The target is a phage gp6-like head-tail connector protein from Comamonadaceae.

Target sequence: MLLTQTITALGNEPVTVAEVKVSARIDDDITELDEQIKTLIASTRLMAEHECERGFLPHTLQLGFTGWPSGTLPAALITELVSVEVLDGTGWVLVDGFVLSQTICGTSEVVYTGDPEDLPALPEADGERVRVKVDVGCPANIRAYIIAMVAHQLTSTPGAQKADPPAYLNGLLDRERTWA

Starting minibinder: SSKMKKHAEKYGYSPELLIFKFFMDNYEKYKGYEPSDEVPEEVKEDFKEEYGDDFDEEQLLEVYNIYVAAVKLFNN

Co-folded model of the target and the binder:
């Protein structure tokens, strides 16, 4: 049974300055706008996070379970299984043999590939006895949104009436909103 | 700050997003601000009232300037 979810590390921005430059048709060796582009990436990402009421930075997520994990994990866009650990006395011990399995629908589960008899016995304890660390990526729609919004800003003529961003950009955010 | 950490854990937000939401929650007050090398004193006083004195001033300044850029980007 899943008890806890904890972000244990935050990654870098979901898009790079280089990716934005490609979209904005700015040569890589022209670096005078790099700091401005970094700020626009952060501003656009934070605005998207604010509008969607969820984080989009790539991150490491730790999931605490009362027993061995089974079924779908509660996070989308899991990119890597980092570790599985079992409680042993006062510490945590790595357990080999788990792999990340992903569905066409974008859901993930952690699957033990060995003989179930080889799994360590769970200790007598209340609460978390197994913890799983996974890496979580940024949604492709959010990456596309950031790149397009920043490139649109960089290619707009200063002082002219600014054209609205293409309407499809709002659709990219709508798919990622947390509906309350 | 301990209040910031507790609030961020409750919603699963990064510290950066939490600070950005503080600015967005006060948008009408802060929408006319400009980039700066220092956080305006009014902003610091408001932030201290919400989250106490034990915050990272350099991070607050960083997010302040990111917020100012966001307002200009999305309101132009």
């Amino acid at each position: 049974m899943l008890l806890t979810q904890t972000i244990t590390a935050l990654g870098n921005e979901p898009v790079t300055v280089a990716e934005v430059k490609v979209s904005a048709r700015i040569d890589d060796d022209i670096t005078e706008l790099d700091e401005q582009i970094k700020t626009l990436i952060a501003s656009t990402r934070l605005m998207a996070e604010h509008e969607c009421e969820r984080g989009f930075l790539p991150h490491t997520l730790q999931l605490g379970f009362t027993g061995w994990p089974s079924g779908t994990l509660p996070a989308a866009l899991i990119t890597e299984l980092v570790s599985v650990e079992v409680l042993d006395g006062t510490g945590w011990v790595l357990v080999d043999g788990f792999v990340l399995s992903q569905t066409i629908c974008g859901t993930s589960e952690v699957v033990y590939t060995g003989d179930p008899e080889d799994l360590p016995a769970l200790p007598e304890a209340d609460g978390e006895r197994v913890r799983v660390k996974v890496d979580v990526g940024c949604p492709a729609n959010i990456r596309a949104y950031i790149i397009a919004m920043v490139a649109h800003q960089l290619t707009s003529t200063p002082g002219a009436q600014k054209a609205d961003p293409p309407a499809y950009l709002n659709g990219l955010l709508d798919r990622e909103r947390t509906w309350a | 700050s301990s209040k910031m950490k507790k609030h961020a854990e409750k919603y699963g937000y990064s510290p950066e997003l939490l600070i950005f939401k503080f600015f967005m929650d006060n948008y009408e007050k802060y929408k006319g601000y400009e980039p700066s090398d220092e956080v305006p004193e009014e902003v610091k006083e408001d932030f201290k009232e919400e989250y106490g004195d034990d915050f990272d001033e350099e991070q607050l300044l960083e997010v302040y300037n990111i917020y100012v850029a966001a307002v200009k980007l999305f309101n132009n």

All structures and binding outcomes here are computational predictions, not measurements.

## Candidate 1

The binder's Ala69, which grazes the target's Thr39 and Ser43, changes to Pro, and Leu73, which rests against the target's Gln153, changes to Val. It would seem that this pair leaves predicted affinity far lower. No reliable binding arrangement emerges. Both sit in the binder's fourth helix, which proline probably distorts because it cannot donate a backbone hydrogen bond.

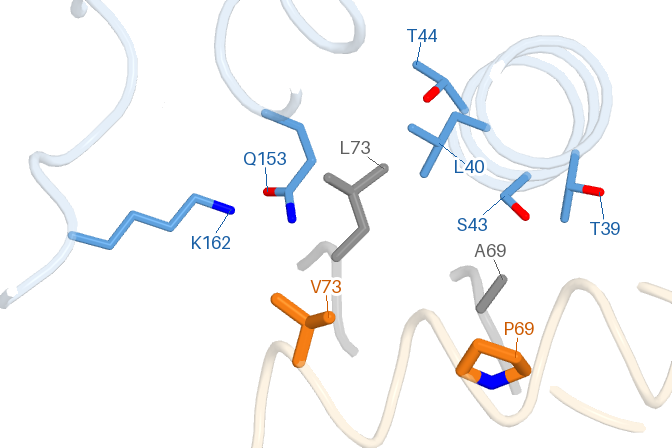
Leu73 to Val and Ala69 to Pro are overlaid on the earlier pose near target Thr39, Ser43 and Gln153, with old side chains gray, new ones orange and target residues blue. Throughout, dashed lines are the polar contacts of just the one model drawn; the text follows the consensus of the predictions, so the two can differ.

## Candidate 2

The substitutions are Tyr13 to Lys, Phe20 to Val, Phe74 to Tyr and Asn76 to Glu. Tyr13 contacts target Glu53, and Asn76 brushes target Lys162. Phe20 lies against the target's Leu46, Met47 and His50, and Phe74 against its Thr44, Met47 and Met149. With these applied, binding is presumably much reduced. The complex is too uncertain to read, although valine may leave much of Phe20's largely hydrophobic patch uncovered.

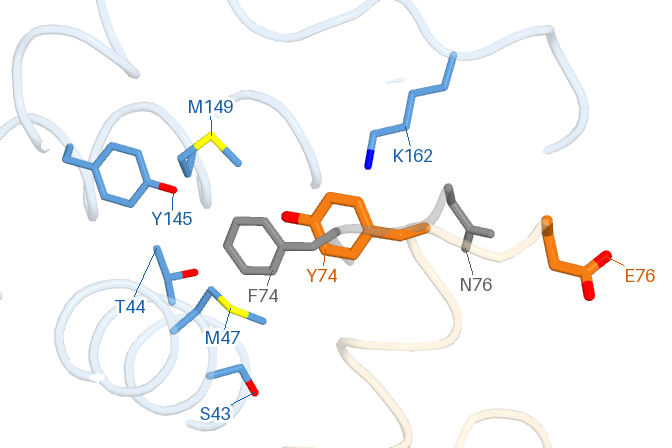
Phe74 to Tyr and Asn76 to Glu are overlaid on the earlier pose near target Met47, Met149 and Lys162.

## Candidate 3

Gly12 to Phe alters a binder loop residue with no lasting target contact, while Met24 to Tyr alters a second-helix residue touching target Met47 and His50. Their predicted effect is to weaken binding sharply. Phe12 reaches target Ile7 and Tyr24 keeps methionine's partners, but binder Glu16 loses target Leu46. These contacts hardly explain so large a drop; the loop may need glycine's flexibility, or position 24 may suit a pliable chain.

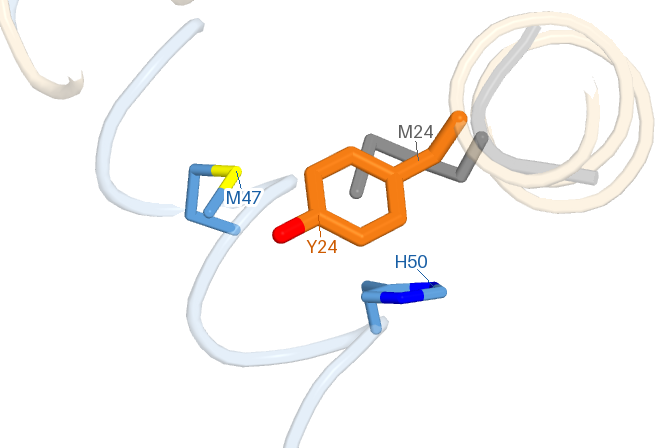
Met24 to Tyr is shown with target Met47 and His50.

## Candidate 4

This candidate combines Leu17 to Pro, Lys21 to Val, Phe74 to Glu and Asn76 to Tyr. On the target, Leu17 touches Leu46 and Glu49, Lys21 hydrogen-bonds to His50, Phe74 covers Thr44 and two methionines, and Asn76 skims Lys162. At a glance, the set seems to hurt predicted binding badly. The binder has no dependable placement. Proline could disturb its second helix, though any of the four may contribute.

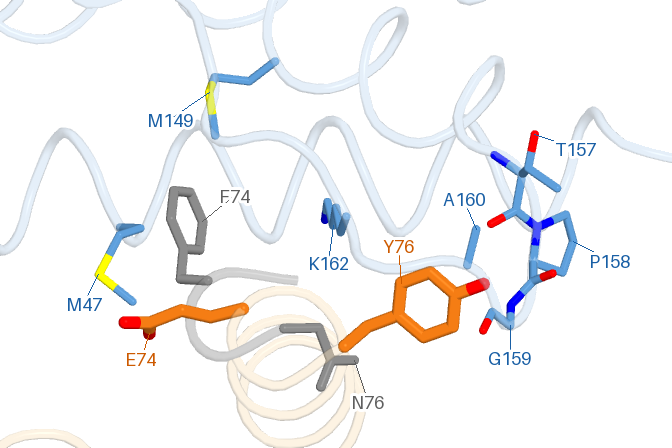
Phe74 to Glu and Asn76 to Tyr are overlaid on the earlier pose near target Met47, Met149 and Lys162.

## Candidate 5

Next come Glu16 to Asp, Ile19 to Glu, Met24 to Tyr and Leu73 to Tyr. Glu16 forms a salt bridge with target Arg45 and touches Leu46, while Ile19 has no regular partner. Met24 meets target Met47 and His50, and Leu73 meets Gln153. In the modelling, the combination appears to compromise binding severely. The docking is uncertain, but Tyr24's presence in a second setback casts suspicion on that ring.

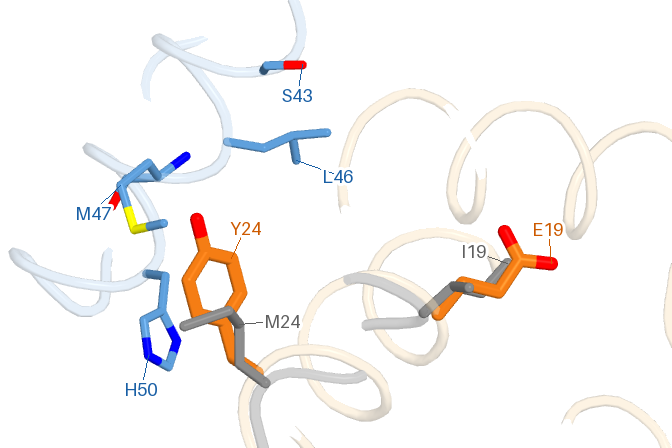
Met24 to Tyr and Ile19 to Glu are overlaid on the earlier pose near target Leu46, Met47 and His50.

## Candidate 6

Ser14 to Thr changes a loop residue that grazes target Leu10, and Leu17 to Arg changes one lying against target Leu46 and Glu49. When these enter the running best, predicted binding improves, so both are carried forward.

Thr14 still only grazes Leu10. Arg17 forms a salt bridge with Glu49 and reaches the target's loop at Arg54 and Gly55. Its length and positive charge probably suit this polar spot, even though binder Phe20 loses contact with target His50 and Lys21 loses its hydrogen bond there.

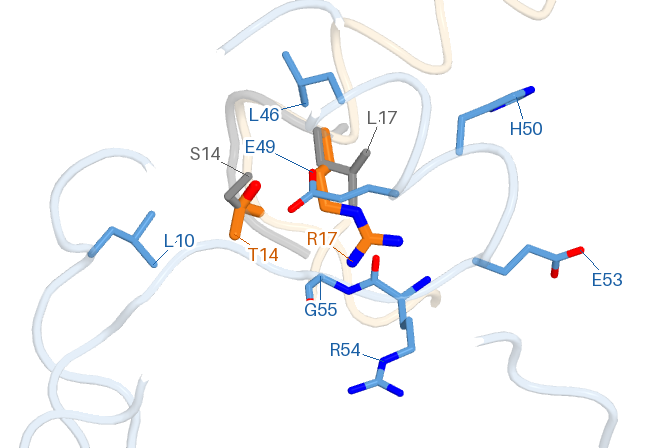
Leu17 to Arg and Ser14 to Thr are shown with target Leu10, Glu49, Arg54 and Gly55.

## Candidate 7

The substitutions are Glu16 to Asn, Leu18 to Ile, Met24 to Tyr and Val39 to Ile. Glu16 pairs with target Arg45 and touches Leu46, but also sits near the target's like-charged Glu13. Met24 contacts target Met47 and His50; the other two lack consistent partners. It would seem that expected affinity ends up far lower. No credible complex forms, and Tyr24 is again a suspect, though never tested alone.

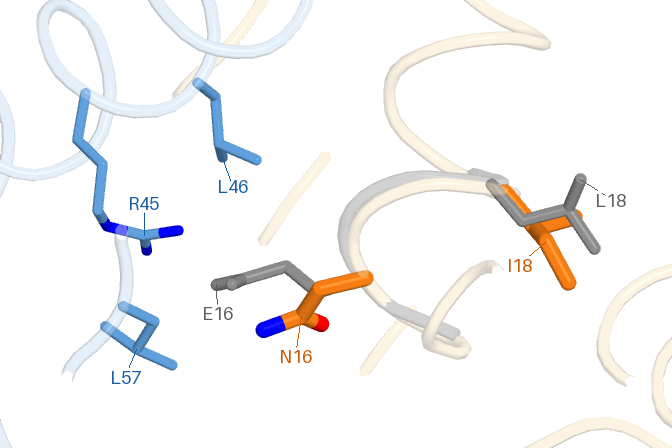
Glu16 to Asn and Leu18 to Ile are overlaid on the earlier pose near target Arg45, Leu46 and Leu57.

## Candidate 8

Here the binder receives Glu16 to Ser, Tyr27 to Leu, Ile66 to Ala and Leu73 to Met. Glu16 pairs with target Arg45, and Tyr27 makes no stable target contact. Ile66 rests on target Ala42 and Ser43, with a backbone hydrogen bond to the latter, and Leu73 touches Gln153. With all four applied, binding is presumably greatly reduced. Without a trustworthy pose, contacts cannot identify the cause.

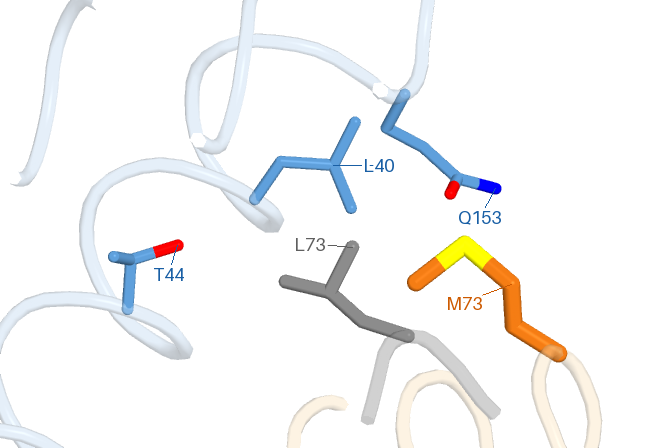
Leu73 to Met is overlaid on the earlier pose near target Leu40, Thr44 and Gln153.

## Candidate 9

This candidate carries Arg17 to Asn, Phe20 to Leu, Ile66 to Val and Phe74 to Asp. On the target, Arg17 engages Glu49, Arg54 and Gly55; Phe20 covers Leu46 and Met47; Ile66 meets Ala42 and Ser43; and Phe74 touches Thr44, Met47 and Met149. The computed effect is to weaken binding drastically. The arrangement is unresolved, but losing arginine's reach and two aromatic rings plausibly removes too much contact.

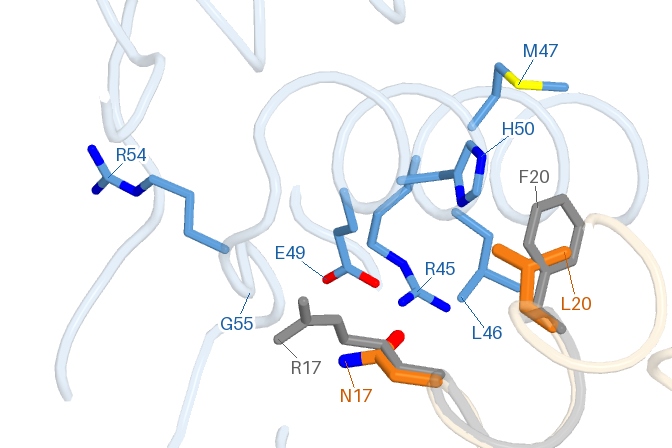
Arg17 to Asn and Phe20 to Leu are overlaid on the earlier pose near target Leu46, Met47 and Glu49.

## Candidate 10

Arg17 to Leu and Phe20 to Tyr alter the binder's contacts with target Glu49 and with Leu46 and Met47, respectively. Ile66 to Val and Leu73 to Ser alter those with target Ser43 and Gln153. On a quick look, the group seems to do predicted binding serious harm. No convincing pose remains. Leu17 was compatible with the starting complex, so suspicion falls more on the others, including Tyr20's added hydroxyl near nonpolar side chains.

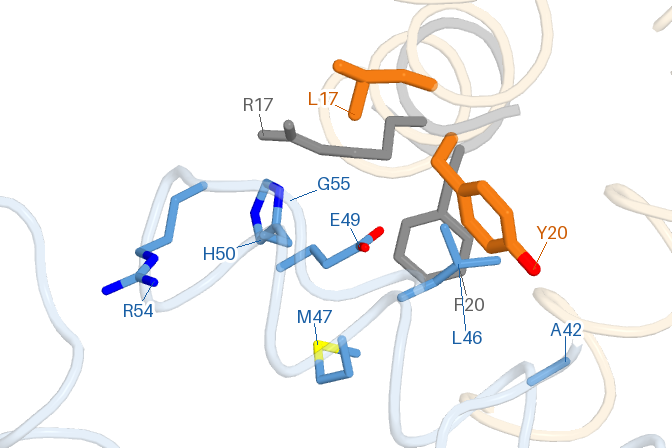
Arg17 to Leu and Phe20 to Tyr are overlaid on the earlier pose near target Leu46, Met47 and Glu49.

## Candidate 11

Glu16 to Ser, Ile66 to Ala and Leu73 to Met return, now with Glu62 to Lys. The first three positions contact target Arg45, Ser43 and Gln153, respectively, while Glu62 has no steady partner. According to the predictions, this set appears to boost binding, and it becomes the running best.

Ser16 hydrogen-bonds to Arg45, probably avoiding repulsion from target Glu13. Ala66 keeps the backbone bond to Ser43, and flexible Met73 spreads across target Leu40, Met149 and Gln153. Binder Thr14, Pro15 and Phe20 gain contacts with target Leu57, Leu10 and His50, respectively. Meanwhile, Ala70 stops packing against Ser43, Phe74 leaves Thr44, and Arg17's salt bridge no longer appears.

Candidate 8 shares three of these substitutions, so the difference lies in keeping Tyr27, gaining Lys62, or both, perhaps through effects on the binder's fold.

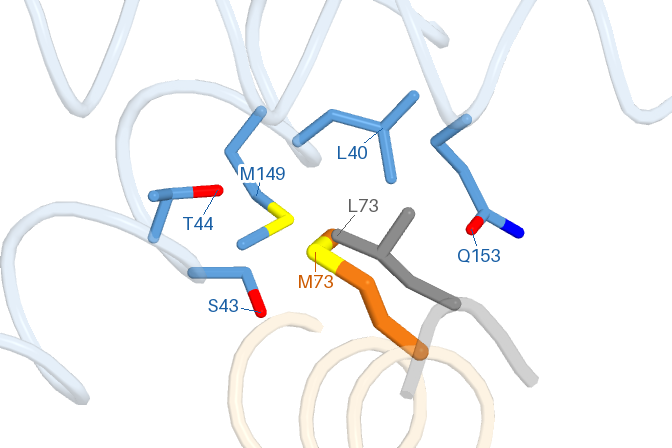
Leu73 to Met is shown with target Leu40, Met149 and Gln153.

## Candidate 12

The substitutions are Tyr13 to Val, Ser16 to Trp, Phe20 to Ile and Ala70 to Gln. On the target, Tyr13 brushes Ile7, Ser16 bonds to Arg45, Phe20 covers Leu46, Met47 and His50, and Ala70's backbone bonds to Ser43. When they are introduced, modelled binding declines steeply. The binder cannot be placed reliably. Bulkier residues at 16 and 70 may crowd the interface, while isoleucine lacks Phe20's broad face.

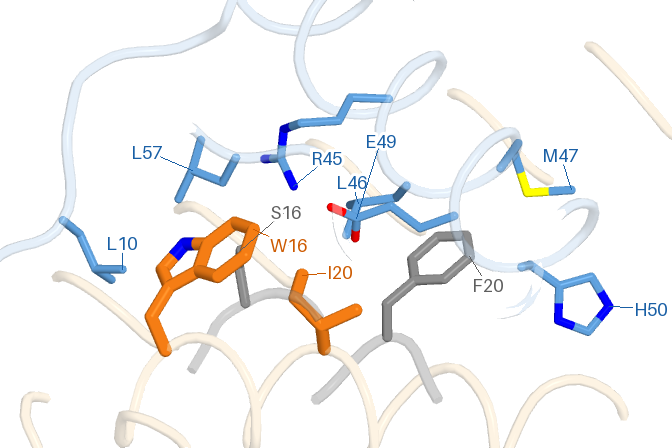
Phe20 to Ile and Ser16 to Trp are shown with target Arg45, Leu46, Met47 and His50.

## Candidate 13

This set comprises Glu9 to Gln, Ser16 to Thr, Arg17 to Glu and Phe20 to Ala. Glu9 skims target Gln5 and Thr6. The others touch, in order, the target's Arg45, its Glu49 and neighboring loop, and its Leu46, Met47 and His50. It would seem that predicted affinity is left much lower. The pose is unreliable, but Glu17 could repel Glu49, and Ala20 would probably leave a gap.

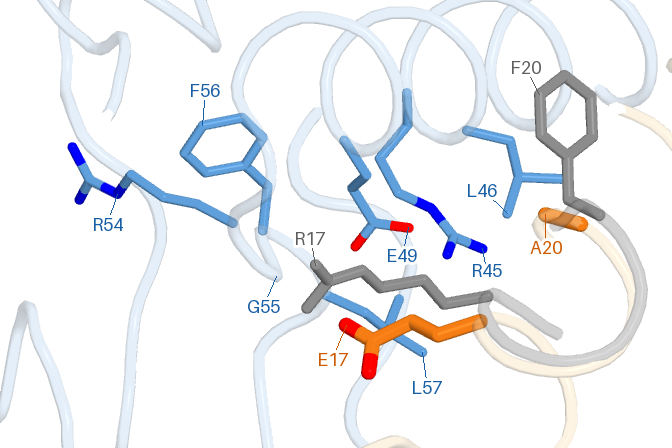
Arg17 to Glu and Phe20 to Ala are overlaid on the earlier pose near target Leu46, Glu49 and Arg54.

## Candidate 14

Phe20 to Tyr and Met24 to Ile change neighbors on one helix face. Both touch target Met47 and His50, and Phe20 also touches Leu46. With this pair applied, binding is presumably reduced by a wide margin, and no dependable complex emerges. Even such conservative changes may spoil a close fit, whether through the added hydroxyl, isoleucine's branching or both.

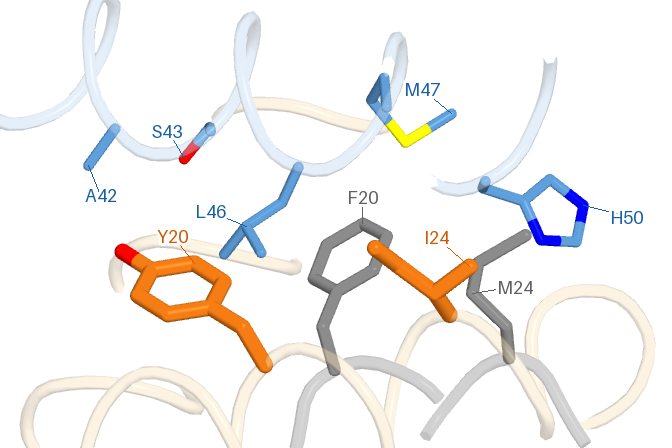
Phe20 to Tyr and Met24 to Ile are overlaid near target Leu46, Met47 and His50.

## Candidate 15

The substitutions are Met4 to Phe, His7 to Glu, Gln59 to Glu and Phe74 to Lys. Only Phe74 consistently touches the target, at Met47 and Met149. Their predicted effect is to strengthen binding, and all four are kept. Lys74 merely grazes Met47, the other three remain without steady partners, and binder Met73 loses target Met149. The contacts do not explain the gain, but a ring at 74 is evidently dispensable here.

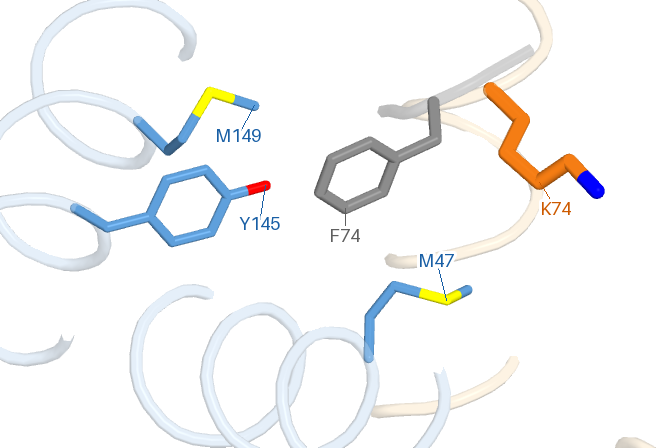
Phe74 to Lys is shown with target Met47, Tyr145 and Met149.

## What the predictions favor

Candidate 15 is the overall best, combining its substitutions with those of candidates 6 and 11. It has a confidently modelled interface and far better predicted binding than the start.

Final minibinder: SSKFKKEAEKYGYTPSRLIFKFFMDNYEKYKGYEPSDEVPEEVKEDFKEEYGDDFDEEELLKVYNAYVAAVKMKNN

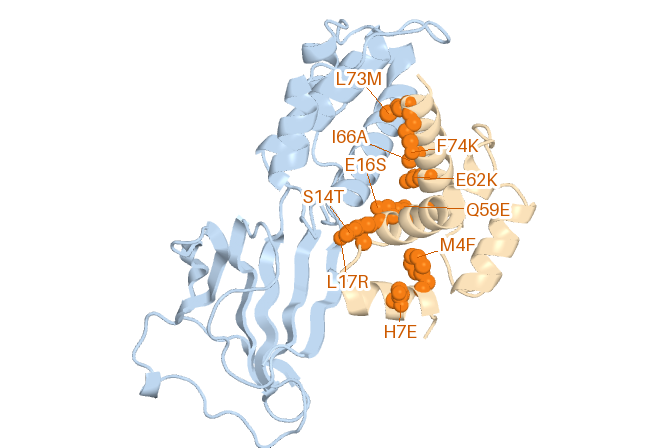
The final complex shows the target in pale blue and the binder in pale orange, with side chains that differ from the start as orange spheres.

The predictions favor binder Phe20 and Met24 over the target's Leu46, Met47 and His50. Every candidate replacing either fares far worse, although always with other changes present. Nearby, they favor a small polar Ser16 for target Arg45, a long, positive Arg17 along target Glu49, Arg54 and Gly55, and Thr14 and Pro15 against target Leu10.

On the binder's fourth helix, small alanines at 66 and 70 accommodate backbone bonds to target Ser43, while flexible Met73 reaches target Leu40 and Gln153. With less certainty about individual causes, the predictions argue against prolines at 17 or 69, negative charge at 17 or 74, bulk at 16 or 70, and replacing Tyr27.